# A nanobody against a TACK group endonuclease

The target was an endonuclease from the TACK group, possibly a single domain of it: MVSEVVARRRNAFNVERRLVKLLSTNPENHVFRVPVSGVGEHFPDVFMVNNIEDRIVAFEVKVTSGKKVKIKGFQVSKLFRFLDAFKRYSKREAVLAVWFSSAQKWVFKRVDSLFSVDMVVTVEDESDWTPNVRLRGKA

The starting nanobody, numbered sequentially rather than by an antibody scheme: EVQLVESGGGLVQPGGSLRLSCVGSGRIEDYFFIGWYRQAPGQEPEFLARIIFGYLIDYADSVKGRFTISRDLAKSTVYLQMDYLKPEDTAVYYCNALTFSSPREAWGQGTQVTVSS

Modelled complex:
């Protein structure tokens, strides 16, 4: 059995790097992939700081070859706890970034709320958050 | 567990300067952030400054322009230069850090700064 865990980690790592590369096309964005550790439940997958816009964005990143993904509420609620350390930034945003690999399409969903509710994101969803960069091909 | 040791506190007159040092057992690139808080008796801890991912600097509005955070990578040391000190800057100053390998923030023992005539 080739480890499914290893394959999933490689896919998650690759999609995170894809997001970092996309966001970094704007040189005012300082984009960080958080190193994997036993404490990933306390950190976003990727975060971005733009000091010109006084803005920090915390991302949870998902990839699927299917047409939808279910995200548990606790996977996104950690983003708000993380952002509480950065209250001096006037714009603090939590974003779910889903890469639909078969469609070669990002869907970005702003996560609003103190409530940890499960979410479903589909390849047909419109993004309600837009990076300040050029998206490749399609939105 | 990362260990943090502060030094450089002391007694200084209003308008004077001090430089605090924090020596950490980890390398600077091992820190999600490392920086400074202070606490006066009977008050909540106050954020002052931090370095995020080894280079992105964040200051509290209350000290911007008077305090400067910097680092020396070779010595694994973070500094807080404090200028134009006022009596209300009197407090215990703590080094504080979060590494990528632990969910818990580390704190130093603190160093006393007293600004008095």

All structures and binding outcomes were estimated by computation, and none was measured.

## CDR2 and the target's strands

With Arg50Met and Phe53Trp installed in CDR2, the nanobody was predicted to be a far superior binder. The starting design had no reliable pose, whereas Met50 now lay against target Arg88 and Trp53 against target Phe32, Pro35 and Phe47. The broad indole plausibly suited this nonpolar patch, and methionine may have relieved repulsion between two arginines, though the mutant could not separate these effects. It became the running best.

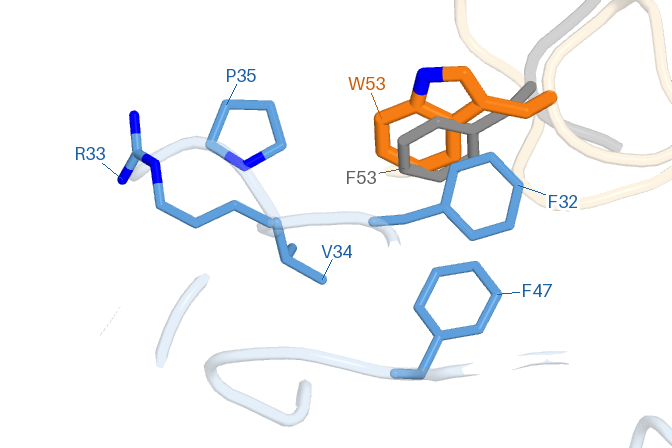
Phe53Trp near target Phe32, Pro35 and Phe47, with the old side chain gray, the new one orange and target residues blue. In every panel, a dashed line is a polar contact in that particular model; the text follows the consensus of the predictions, so the two can differ.

The Leu56Phe mutant was modelled to bind much less tightly than the running best. Leu56 had rested on target His30 and Val49, and with phenylalanine no dependable pose emerged. The rigid ring may have been too bulky for that site.

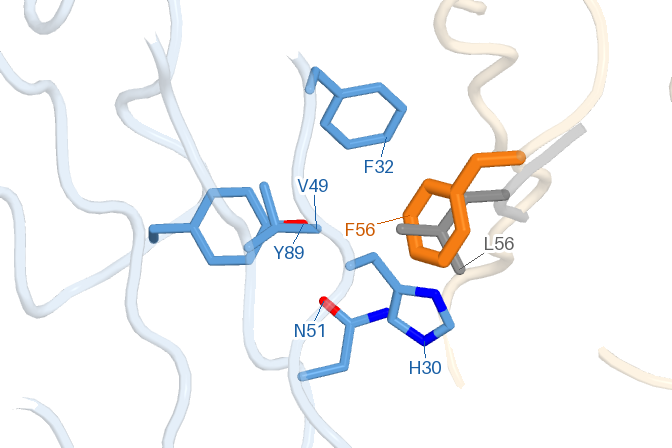
Leu56Phe beside target His30, Phe32 and Val49.

Restoring arginine through Met50Arg gave a far weaker predicted hit. Met50 had packed against target Arg88, and the reversion alone left the complex without a convincing pose. Position 50 therefore mattered even with Trp53 present, probably because a positive charge was unwelcome beside Arg88.

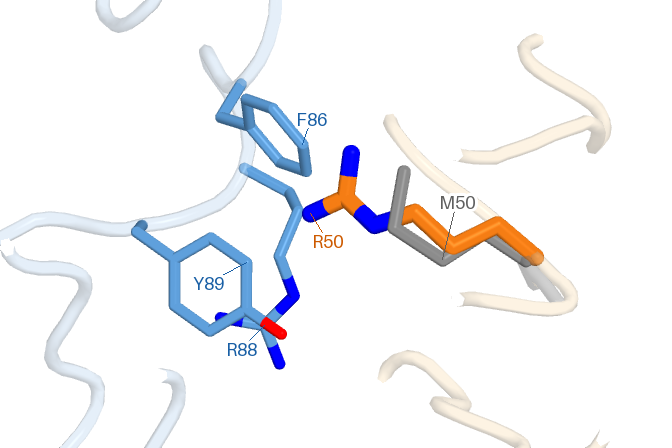
Met50Arg laid onto the earlier pose, near target Phe86, Arg88 and Tyr89.

## CDR1 and CDR2 at the aromatic patch

Given Phe32Leu, Trp53Asp and Leu56Pro, the next mutant was expected to fall far short of the running best. It docked differently. Binder residue 32 left target Val34, Phe43, Phe47 and Phe82 for Arg18 and Lys21. Asp53 formed a salt bridge with target Arg18 and touched Trp99, while Pro56 found no lasting partner. Stripping two hydrophobic side chains from CDR2 may have undone the original fit.

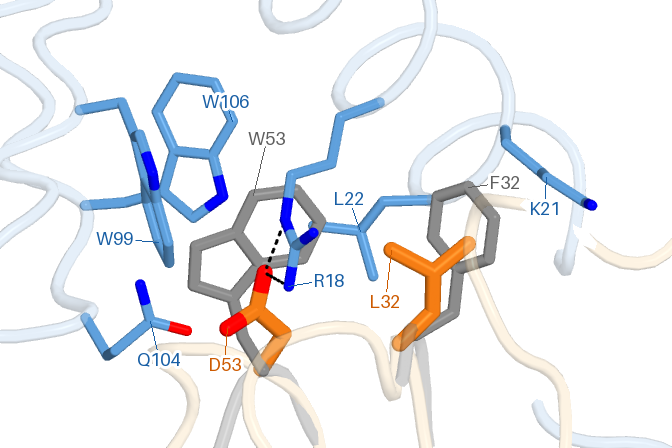
Trp53Asp and Phe32Leu near target Arg18, Lys21 and Trp99, with the old binder laid onto the new pose.

When Phe32Leu was paired with Ile57Pro, predicted binding suffered greatly. Binder Phe32 had sat among the target's aromatic rings, and Ile57 had only grazed target Asn51, but the mutant could not be placed reliably. Proline restricts the backbone and removes its amide hydrogen, so it might have distorted CDR2, although this pair alone could not assign the blame.

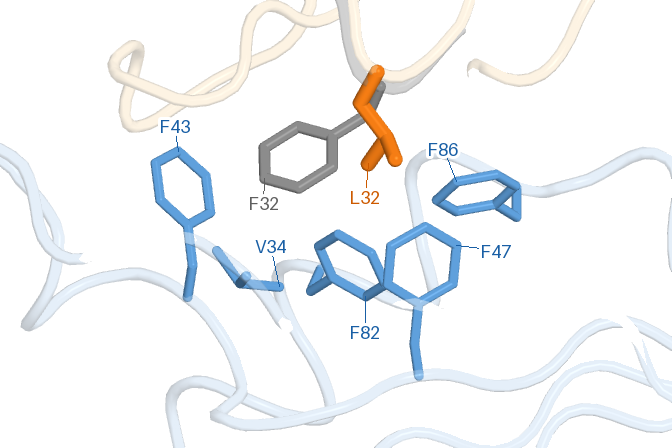
Phe32Leu laid onto the earlier pose, among target Val34, Phe43, Phe47 and Phe82.

With Met50Tyr applied, computed binding was sharply reduced. Methionine's contact with target Arg88 gave way to an uncertain pose. Since tyrosine is neutral, charge could not be the whole explanation at this position, which seemed also to favor a slim, flexible side chain.

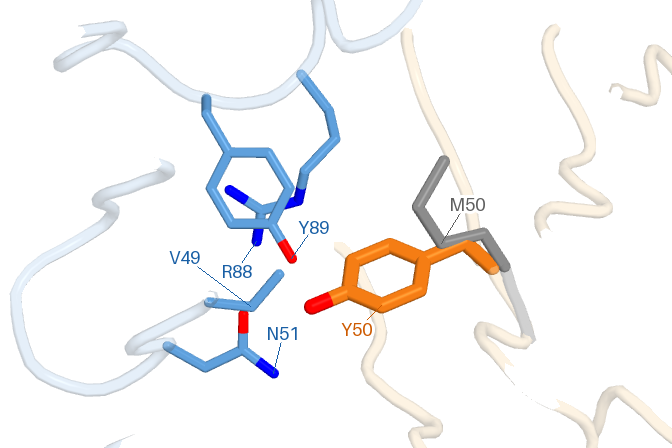
Met50Tyr laid onto the earlier pose, near target Asn51, Arg88 and Tyr89.

With Phe32Leu alone, the nanobody was predicted to be a superior binder. Leucine kept target Phe43, Phe47 and Phe82 while giving up Val34, which binder Phe100 picked up. Leu56 also reached target Phe32, although Glu105 lost a salt bridge to target Lys87. The smaller side chain may have let its neighbors settle closer. This mutant became the running best, and it implicated the accompanying mutations in both earlier Leu32 mutants.

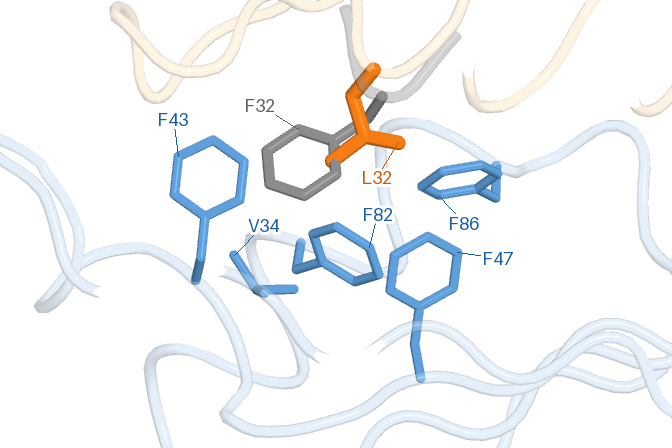
Phe32Leu among target Val34, Phe43, Phe47 and Phe82.

## CDR3 and its neighboring loops

The mutant carrying Tyr55Arg and Pro103Met was modelled to bind far less tightly than the running best. Arg55 still lay on target Phe32, and Met103 added target Phe43 and Phe82 to proline's contact with His42. Elsewhere, Asp58 gained a hydrogen bond to target Tyr89, but Ile52 lost target Phe32 and Leu98 lost target Phe82. These mixed changes did not readily explain so large a drop, though losing an aromatic ring or proline's rigidity could have contributed.

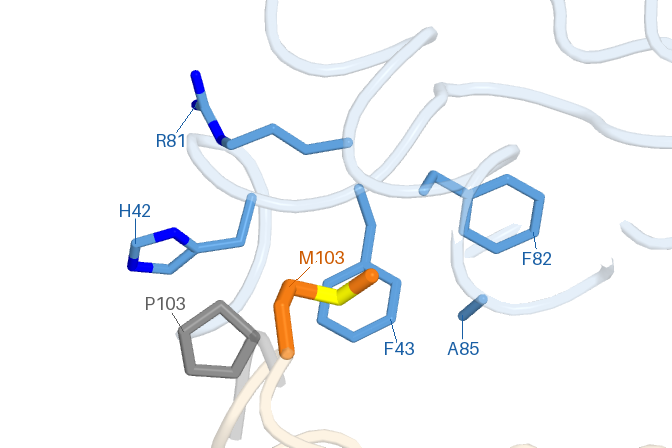
Pro103Met near target His42, Phe43 and Phe82.

Combining Met50Arg, Ile57Pro and Leu98Met produced a much weaker predicted hit. Leu98 had packed on target Phe43 and Phe82, Met50 on Arg88 and Ile57 lightly on Asn51, but no credible pose remained. Arg50 had already been damaging by itself and Pro57 was suspect, so little could be learned about Met98.

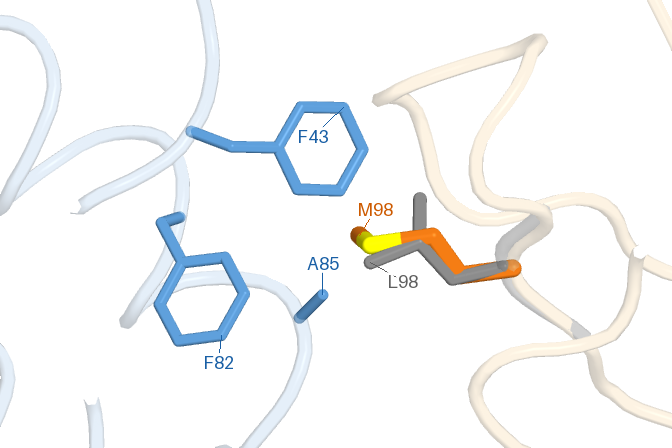
Leu98Met laid onto the earlier pose, near target Phe43, Phe82 and Ala85.

Given Ile57Pro, Phe100Tyr and Glu105Leu, the nanobody was expected to trail the running best by a wide margin. Phe100 had contacted target Val34 and Glu105 target Ala85, whereas the mutant lacked a trustworthy pose. Pro57 had now accompanied that result three times, which suggested a backbone problem and left the two CDR3 mutations unjudged.

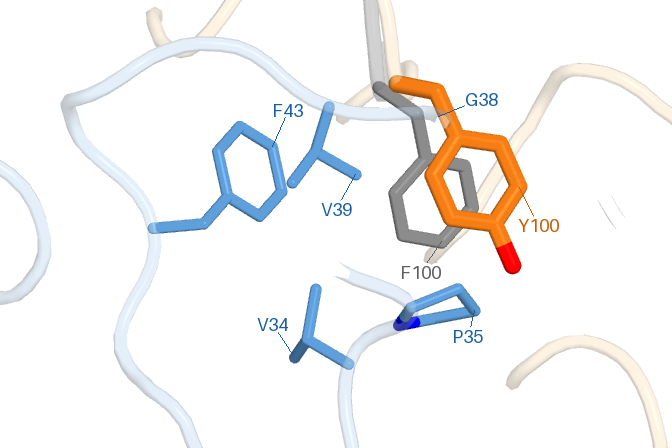
Phe100Tyr near target Val34, Pro35 and Phe43.

## Around target Phe86 and Phe43

With Phe33Ser and Leu56Met, predicted binding suffered heavily. Ser33 retained target Phe86 but lost Ala85. Met56 kept target His30 and Val49 while trading Phe32 for Asn51, and Met50 gained target Phe86. A small polar serine probably covered the aromatic surface poorly, though the loss of leucine's branched shape could equally have mattered.

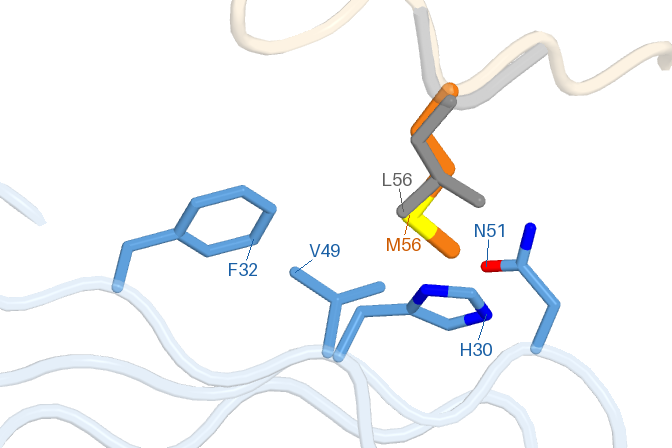
Leu56Met beside target His30, Phe32, Val49 and Asn51.

With Phe33Met, Leu98Met and Ser102Lys applied, computed binding was enhanced. Met33, like serine, kept target Phe86 without Ala85, but it remained hydrophobic. Met98 added target Phe86 to Phe43 and Phe82, while Lys102 merely brushed Phe43. Binder Met50 and Ile52 also reached Phe86, and Pro103 gained Phe43, although Phe100 lost target Val34. Closer packing around Phe86 was a plausible cause, but no single mutation could be credited. All three were carried into the running best.

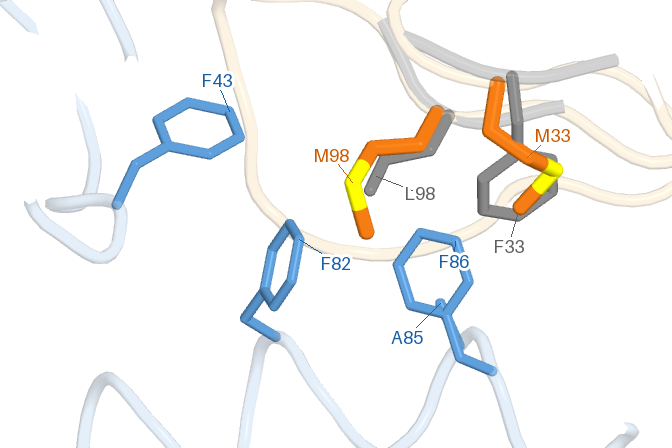
Leu98Met and Phe33Met near target Phe43, Phe82, Ala85 and Phe86.

With Met50Arg, Lys102Ser and Pro103Leu installed, the nanobody was predicted to be a far inferior binder. Met50 had touched target Phe86 and Arg88, Lys102 had skimmed Phe43, and Pro103 had rested on Glu41, Phe43 and Phe82. The mutant had no well-defined pose. Arg50 could have accounted for this unaided, obscuring any effect in CDR3.

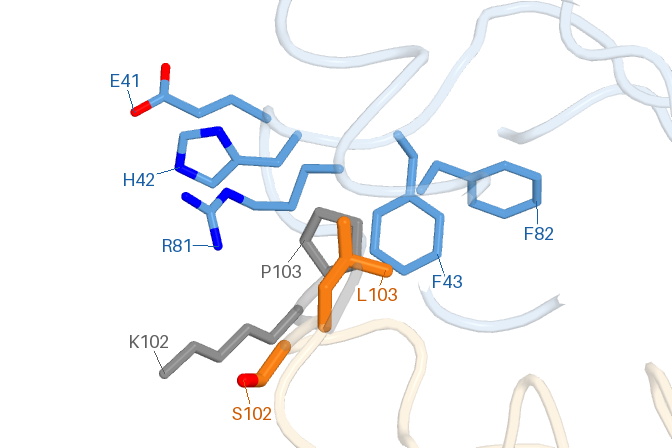
Pro103Leu and Lys102Ser laid onto the earlier pose, near target Glu41, Phe43 and Phe82.

## CDR2 and target Pro35

The mutant bearing Trp53Phe, Leu56Ile and Ser101Asn was modelled to bind much less tightly than the running best. Phe53 held target Phe32 and Phe47 but no longer reached Pro35, which binder Phe100 took up. Ile56 lost target Val49, Ile52 lost target Phe86, and Asn101 made only glancing contacts with the target loop from Val39 to Phe43. Thinner packing along CDR2 was a likely cause.

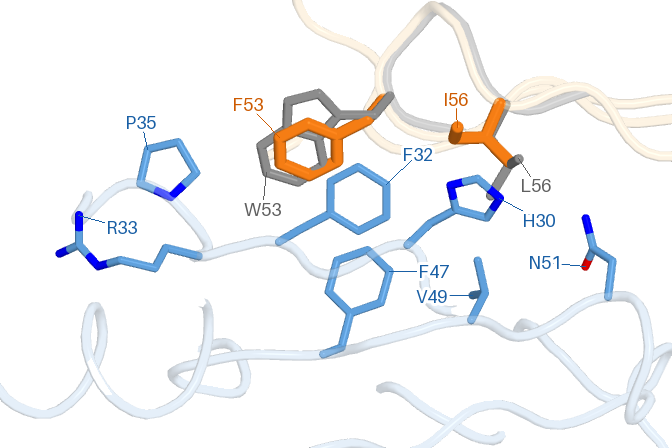
Trp53Phe and Leu56Ile near target His30, Phe32, Pro35, Phe47 and Val49.

Trp53Val by itself gave a weaker predicted hit than the running best. Valine also kept target Phe32 and Phe47 and ceded Pro35 to binder Phe100, and Ile52 again lost target Phe86. Tryptophan's reach thus appeared useful. The drop was smaller than in the preceding mutant, hinting that Leu56Ile or Ser101Asn had added a cost there.

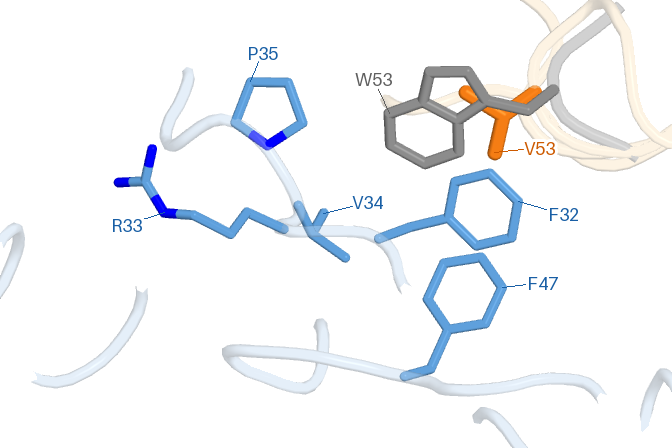
Trp53Val near target Phe32, Pro35 and Phe47.

## What the target favored

The best design overall carried Phe32Leu, Phe33Met, Arg50Met, Phe53Trp, Leu98Met and Ser102Lys. It had a confidently modelled interface and was predicted to bind far better than the start.

Its sequence: EVQLVESGGGLVQPGGSLRLSCVGSGRIEDYLMIGWYRQAPGQEPEFLAMIIWGYLIDYADSVKGRFTISRDLAKSTVYLQMDYLKPEDTAVYYCNAMTFSKPREAWGQGTQVTVSS

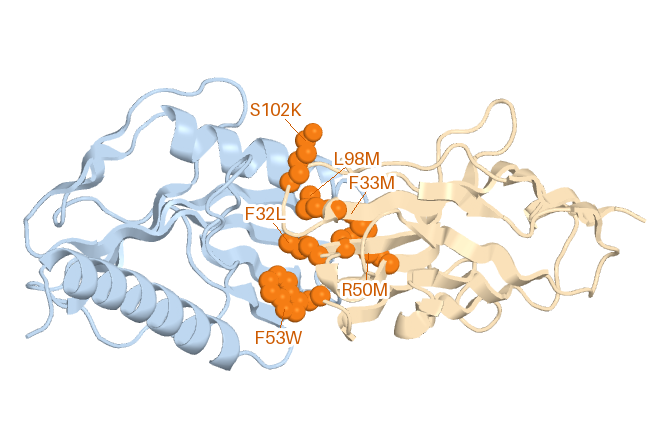
The whole final complex, with the target pale blue, the binder pale orange and side chains that differ from the start as orange spheres.

The predictions favored well-fitted hydrophobic side chains over the target's phenylalanines. Single mutations gave the firmest evidence, supporting binder Leu32 against target Phe43, Phe47 and Phe82, flexible and neutral Met50 beside Phe86 and Arg88, broad Trp53 across Phe32, Pro35 and Phe47, and Leu56 on His30, Phe32 and Val49. Binder Met33 and Met98, both on target Phe86, were supported only as a group with Lys102. Binder Ile52, Tyr55 and Pro103 extended the nonpolar packing, while binder Phe47 packed on target Arg88 and Asp58 formed a salt bridge with it.

The predictions disfavored arginine or tyrosine at binder position 50, a side chain as small as valine at 53, and phenylalanine at 56. On evidence from combined mutations only, they also argued against proline at 56 or 57 and small polar residues at 33 or 53.